The target is the flagellar protein FliT from Bacillaceae.

Target sequence: MTAIQQVYSITEQLFHLLTKPVDKDQREDHINKITELLDEREQHILQVKAPFSADEKKLFNQVVAWNETIEKKFVVLKQQIQQDMVQLKKSKSSNQQYTNPYQHVSTSDGMFYDKRK

Starting binder sequence: MKTEEEILKEELKKIIKEIINIILFIVIVLLIGDGIGSDEVEEIYSEKKEKFKEKIKKLFEKLE

Backbone model:
């Protein structure tokens, strides 16, 4: 199998892998698999040499088209990870503030609603 | 073993590296030959050149 055929095959695998829905609890392993495929593809692309036949140019055209879609999916995935980090910070702030023993008793309400007004 | 925060940080670090890899792959494809694929690929790359520079700059800032 030629280096360009390996690049084509790996890029197809990446495209299909990124079209699958992935739960948060499986996302890290999913990203690890993507990284492995990208590292393998890089090794093969460095062995590809000009000139190219018409058939080889068709393979590269498909690889470039898939690669553009893959990039867009990586950006979406990055945004999802960043949103999860924001939500985690909000959850930690709520849990840390739960140690105030006066928030659910009249003292918190009494500080501002004094009935003697 | 790993906290949710550690998992998220590792995921983000890896996805940024993957984005860099995707950008560098297009550069490698263009350097290997005389416009591998077509004039259409070169035109798309030219239009995205400014966006690629900005993406690379932001990614290196986060890696520092």
């Amino acid at each position: 199998m030629t280096a360009i055929q390996q690049v084509y095959s790996i890029t197809e695998q990446l495209f299909h892998l990124l079209t699958k829905p992935v739960d948060k609890d499986q996302r890290e392993d999913h990203i690890n698999k993507i990284t492995e495929l990208l590292d393998e593809r890089e090794q093969h692309i460095l062995q590809v040499k000009a000139p190219f036949s018409a058939d080889e140019k068709k393979l590269f055209n498909q690889v470039v088209a898939w690669n553009e879609t893959i990039e867009k999916k990586f950006v979406v995935l990055k945004q999802q990870i960043q949103q999860d980090m924001v939500q985690l910070k909000k959850s930690k702030s709520s849990n840390q503030q739960y140690t105030n023993p006066y928030q659910h008793v009249s003292t918190s309400d009494g500080m501002f609603y004094d009935k003697r007004k | 073993m790993k906290t949710e925060e550690e998992i998220l940080k590792e995921e983000l670090k890896k996805i940024i590296k993957e984005i860099i890899n995707i950008i560098l792959f297009i550069v490698i494809v263009l350097l290997i030959g005389d416009g591998i694929g077509s004039d259409e690929v070169e035109e798309i790359y030219s239009e995205k050149k400014e966006k690629f520079k900005e993406k690379i700059k932001k990614l290196f800032e986060k890696l520092e």

Every structure and outcome here is a computed prediction, and none has been measured in an assay.

What happens with aspartate in place of both Glu11 and Lys14, on the binder's first helix? The pair is predicted to be harmless, and the starting design remains the template, the best so far. The shorter side chains give up a salt bridge to target Arg27 and a hydrogen bond to target Asn32, but both still touch target Ile31. Those polar links appear dispensable.

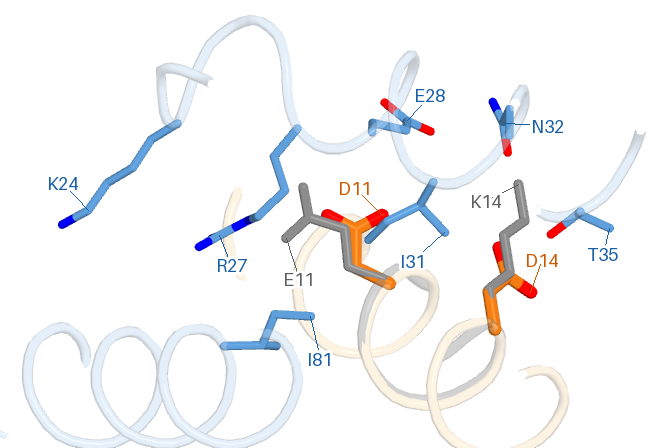
Aspartates at binder positions 11 and 14 near target Arg27, Glu28 and Ile31, with old side chains gray, new ones orange and target residues blue. The close-ups each come from a single predicted structure, whose polar contacts are dashed; the text counts only contacts that most of the models share.

What about valine in place of binder Ile15 and phenylalanine in place of Glu18? Predicted affinity increases, and this variant becomes the template. Phe18 gives up glutamate's hydrogen bonds to target Thr35, but lies against it and Ile31, Ile34, Leu38 and Phe74. Val15 trades target Phe74 for Ile31. A ring probably suits this greasy patch better than a charge, though either edit could be responsible.

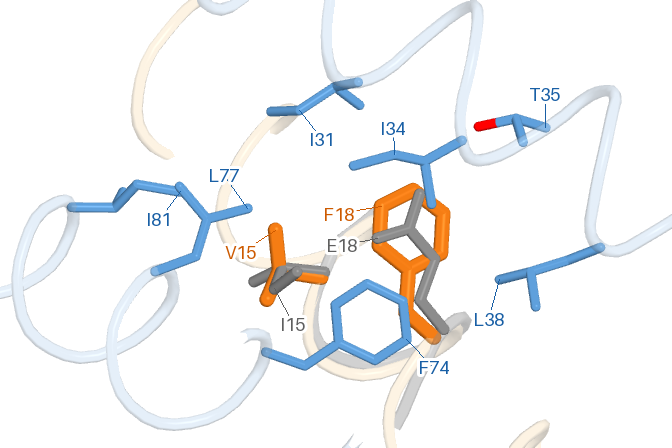
Binder Val15 and Phe18 among target Ile31, Ile34, Leu38 and Phe74.

How does the binder fare with tyrosine in place of Phe18 and alanine in place of Ile19? The predicted effect is strongly negative. Tyr18 forms hydrogen bonds to target Thr35 and the backbone of Ile31, while Ala19 loses isoleucine's hold on target Phe74, Val75 and Lys78. The lost packing, the cost of burying a hydroxyl, or both may outweigh the new bonds.

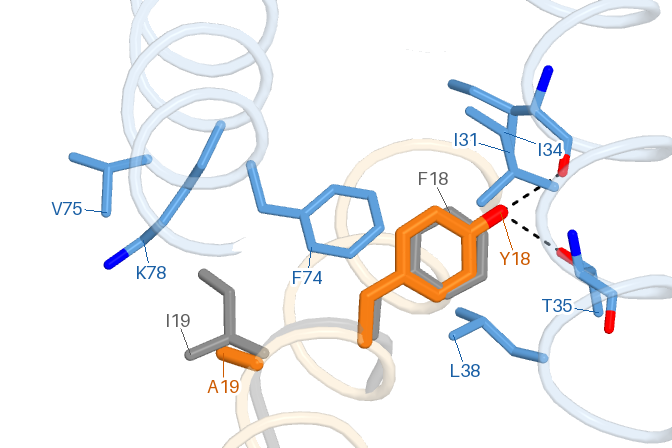
Binder Tyr18 and Ala19 with target Ile31, Thr35, Phe74 and Val75.

What follows from leucine in place of binder Ile32 and lysine in place of Glu61? Predicted affinity holds steady, and the template stays. Leu32, at the end of the first helix, drops target Ile45 but keeps Val48 and Phe52, so a similar hydrophobic side chain seems to serve. Position 61, on the second helix, has no lasting target contact with either charge.

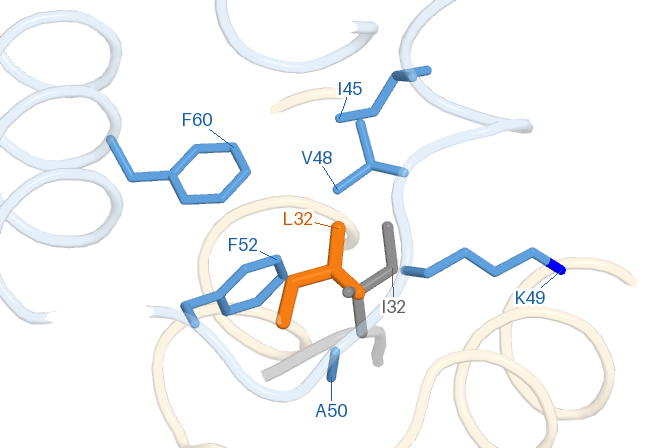
Binder Leu32 near target Ile45, Val48 and Phe52.

Does serine in place of binder Glu4 matter? It is predicted to be harmless, and is not kept. The salt bridge to target Lys24 goes, while contact with Leu88 remains. Charge pairs at an interface's edge compete with water, which may be why this one counts for little.

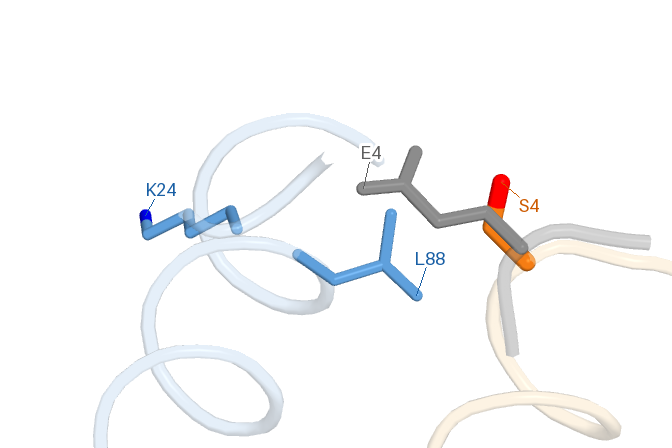
Binder Ser4 with target Lys24 and Leu88.

And valine in place of binder Ile16? The predicted effect is neutral, leaving the template as it is. Both side chains only graze target Lys78, so removing a carbon presumably costs little.

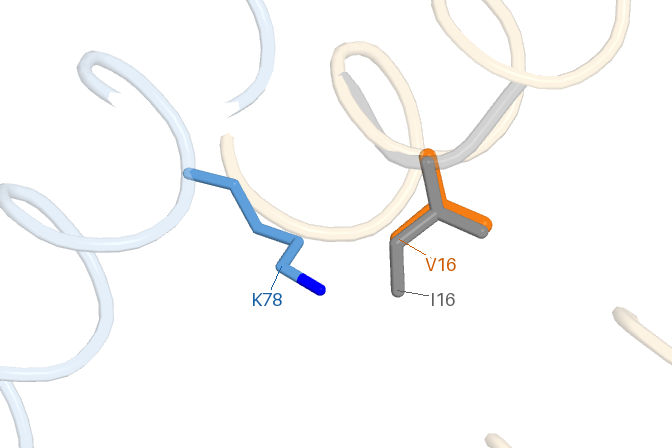
Binder Val16 beside target Lys78.

What comes of glutamine in place of binder Glu11 and phenylalanine in place of Val29? This variant outperforms the template in silico and replaces it. Gln11 exchanges the salt bridge to target Arg27 for hydrogen bonds to Arg27 and Glu28, as a neutral amide can partner either charge. Where valine reached only target Phe60, Phe29 also meets Ile4, Val7, Val63 and Val64. Filling that hydrophobic site is a plausible source of the gain, but the edits are not tested separately.

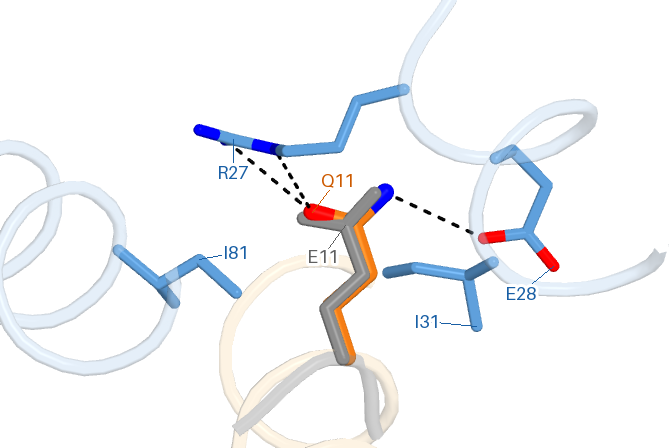
Binder Gln11 with target Arg27, Glu28, Ile31 and Ile81.

Is anything changed by histidine in place of binder Lys9? Predicted affinity stays about level, and the edit is set aside. Histidine rests against target Met85, which lysine only brushed, but this fuller contact apparently adds little.

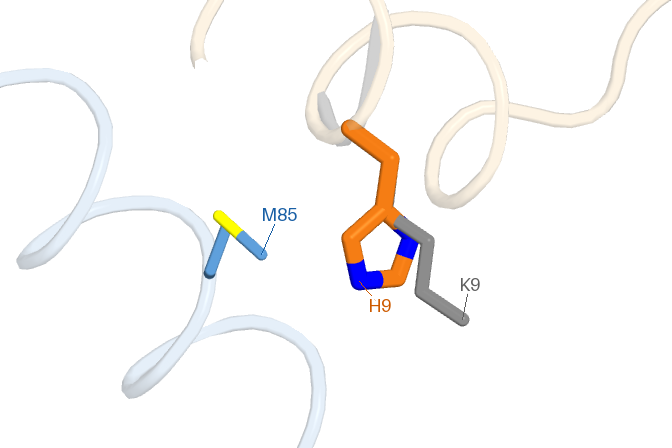
Binder His9 beside target Met85.

What about methionine in place of binder Phe25 and phenylalanine in place of Ile28? Together they are predicted to be harmful. Met25 keeps target Arg41, Ile45, Val63 and Asn67 but loses Val7, while Phe28 merely touches Ile45, as isoleucine did. A flexible chain may fill the site at 25 less well than a ring, or the extra bulk at 28 may disturb nearby packing.

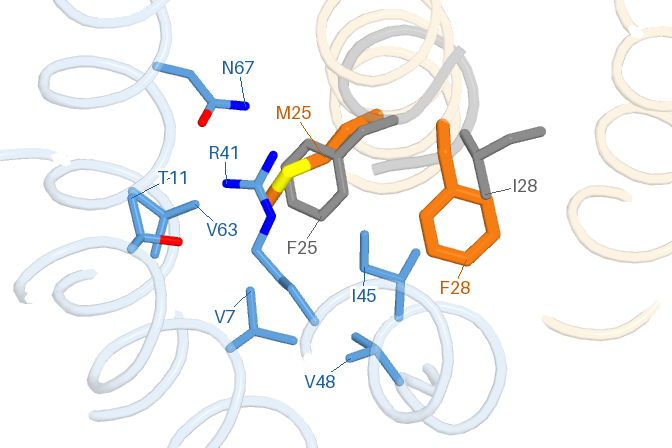
Binder Met25 and Phe28 with target Val7, Arg41, Ile45 and Val63.

Where do isoleucine in place of binder Phe29 and valine in place of Gly33 lead? Predicted affinity decreases. Ile29 retains target Phe60 and Val64 but no longer reaches Ile4, Val7 or Val63. Val33 skims target Phe60, much as glycine did. The smaller hydrophobic footprint at 29 is a likely cause, although the edit at 33 may share the blame.

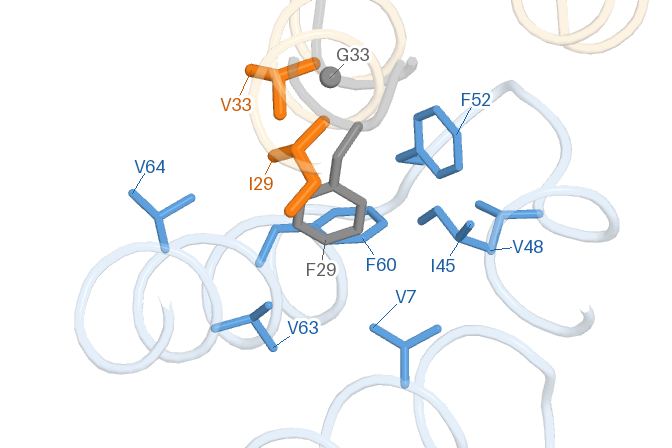
Binder Ile29 and Val33 near target Val7, Phe60, Val63 and Val64.

What does aspartate in place of Ser38, on the binder's second helix, do? The variant underperforms badly in silico. Serine lightly touches target Lys49, and aspartate makes no lasting contact at all. So small a loss does not explain so large a drop.

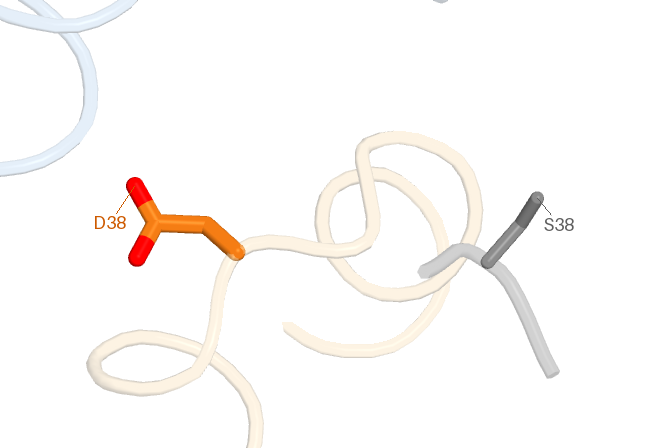
Binder Asp38, with the old binder laid onto the new pose and no target residue close enough to draw.

How about methionine in place of binder Leu8? The edit is predicted to be harmless, and the template is unchanged. Methionine keeps target Asp84 and Met85 while losing Leu88, which suggests that this spot tolerates some variation in hydrophobic shape.

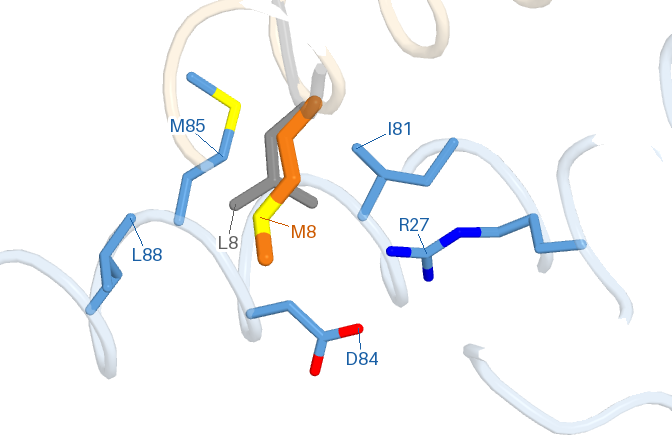
Binder Met8 with target Asp84, Met85 and Leu88.

What results from glutamate in place of binder Ser38 and histidine in place of binder Lys49? The predicted effect is negative. Glu38 gains a salt bridge to the target's own Lys49, while His49 loses the bridge to target Glu42. The trade may be a poor one, or an acid at 38 may itself be unwelcome, as the aspartate variant hints.

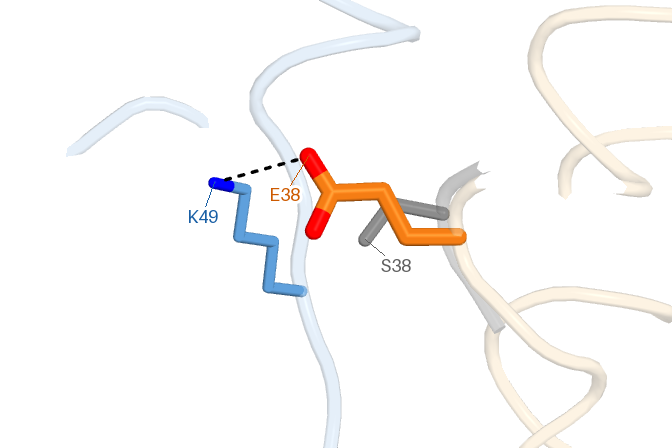
Binder Glu38 with target Lys49.

What about isoleucine in place of binder Phe18 and aspartate in place of Phe25? Predicted affinity decreases sharply. Ile18 loses target Ile31 and Thr35. Asp25 forms a salt bridge with target Arg41, but sits near the similarly negative Glu42 and abandons Val7, Val63 and Asn67. A new charge pair seems unable to make up for the packing of these rings, though their separate shares are unknown.

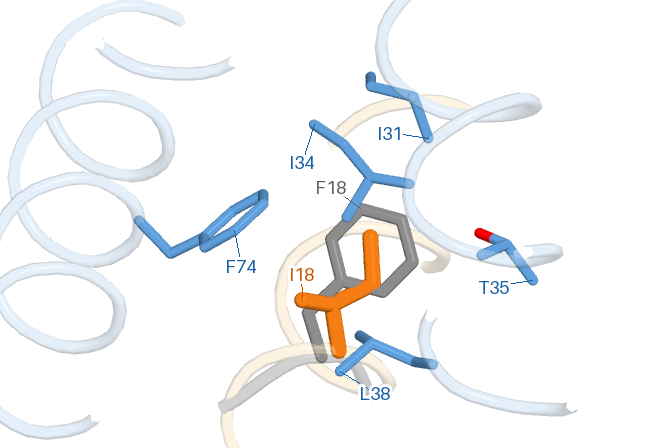
Binder Ile18 among target Ile31, Ile34, Thr35, Leu38 and Phe74.

How do arginine in place of binder Tyr45 and methionine in place of binder Lys49 fare? They are predicted to be very harmful. Tyrosine lies against target Leu46 and hydrogen-bonds to Glu42, with which lysine forms a salt bridge. Neither replacement holds on to the target, even though arginine could in principle pair with glutamate. The second helix appears to lose an important anchor.

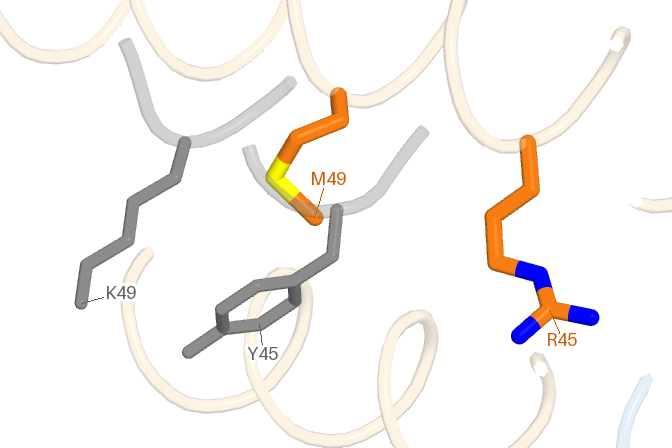
Binder Arg45 and Met49, with the old binder laid onto the new pose and no target residue close enough to draw.

What happens with alanine in place of Ile22, midway along the binder's first helix? The edit is predicted to be helpful, and this variant becomes the template. Alanine loses target Ile70 but keeps Glu71 and Phe74, and its backbone now hydrogen-bonds to target Asn67. The small, helix-favoring residue may let the binder settle closer at this partly polar spot.

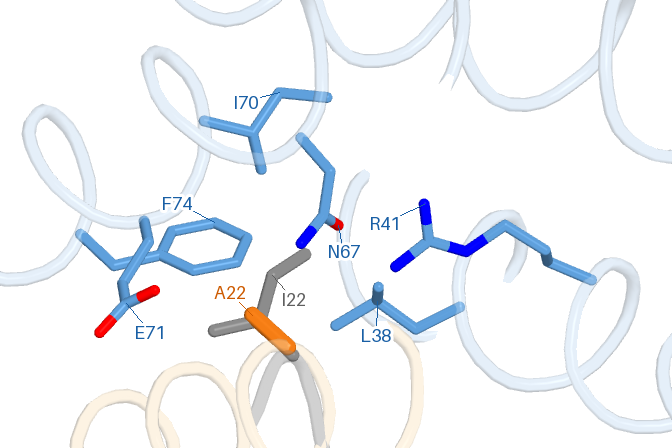
Binder Ala22 with target Asn67, Ile70, Glu71 and Phe74.

And lysine in place of binder Ile23, with alanine in place of Gly33? The variant underperforms in silico. Lys23 makes a salt bridge with target Glu71, which isoleucine only grazed, and Ala33 sits more firmly against target Phe60. These contacts do not account for the decline. Both variants that replace Gly33 fall behind, so glycine might matter where the helix ends, but neither isolates it.

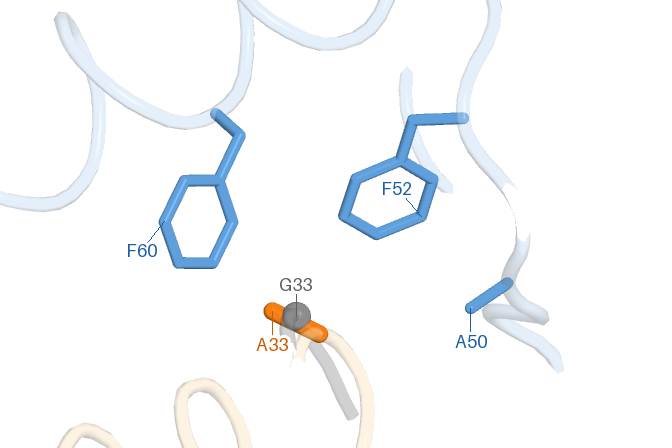
Binder Ala33 near target Ala50, Phe52 and Phe60.

What is the effect of tyrosine in place of binder Phe29 and alanine in place of Ile32? Predicted affinity decreases steeply. Tyr29 gains a hydrogen bond to target Asn61 but loses Val7 and Val63. Ala32 touches target Phe52 instead of Ile45, Val48 and Lys49. The hydroxyl may draw the ring out of its hydrophobic site, and alanine may be too small to fill its own.

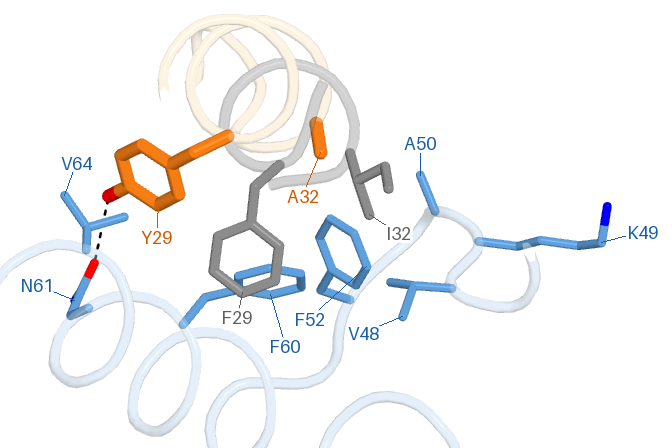
Binder Tyr29 and Ala32 with target Val48, Phe52, Phe60 and Asn61.

The best design overall is the template carrying Gln11, Val15, Phe18, Ala22 and Phe29. It far outperforms the starting binder in silico, and its interface is predicted with confidence.

Final binder sequence: MKTEEEILKEQLKKVIKFIINAILFIVIFLLIGDGIGSDEVEEIYSEKKEKFKEKIKKLFEKLE

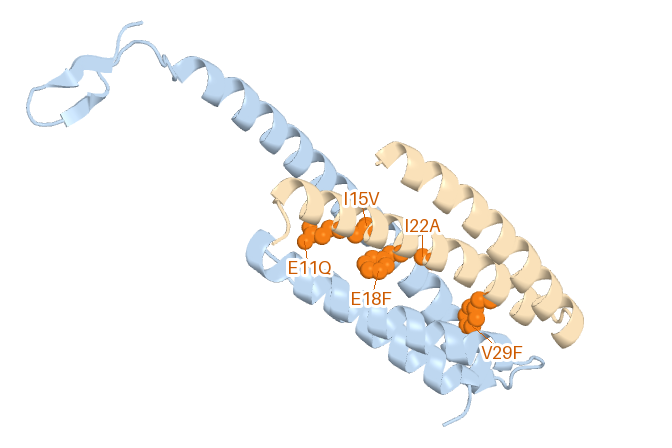
The whole final complex, with the target pale blue, the binder pale orange and side chains that differ from the start as orange spheres.

What, then, does FliT want from a binder? The predictions favor a first helix with phenylalanines at 18, facing target Ile31, Ile34, Leu38 and Phe74; at 25, facing Val7, Ile45 and Val63; and at 29, facing Val7, Phe60, Val63 and Val64. Aliphatic side chains at binder positions 15, 19 and 32 support these rings, and glutamine at 11 suits target Arg27 and Glu28. Most of these preferences rest on paired edits, whereas the benefit of small alanine at 22, beside target Asn67, is seen on its own.

On the binder's second helix, the predictions favor keeping Ser38 near target Lys49, and Tyr45 and Lys49 against target Glu42. Binder positions 4, 8, 9 and 16 tolerate the edits tried. The predictions argue against an acid at 38 and, less directly, against replacing Gly33, shrinking Ile19 or Ile32 to alanine, or swapping the phenylalanines for smaller or more polar residues. Above all, they discourage giving up hydrophobic packing for an extra hydrogen bond or salt bridge.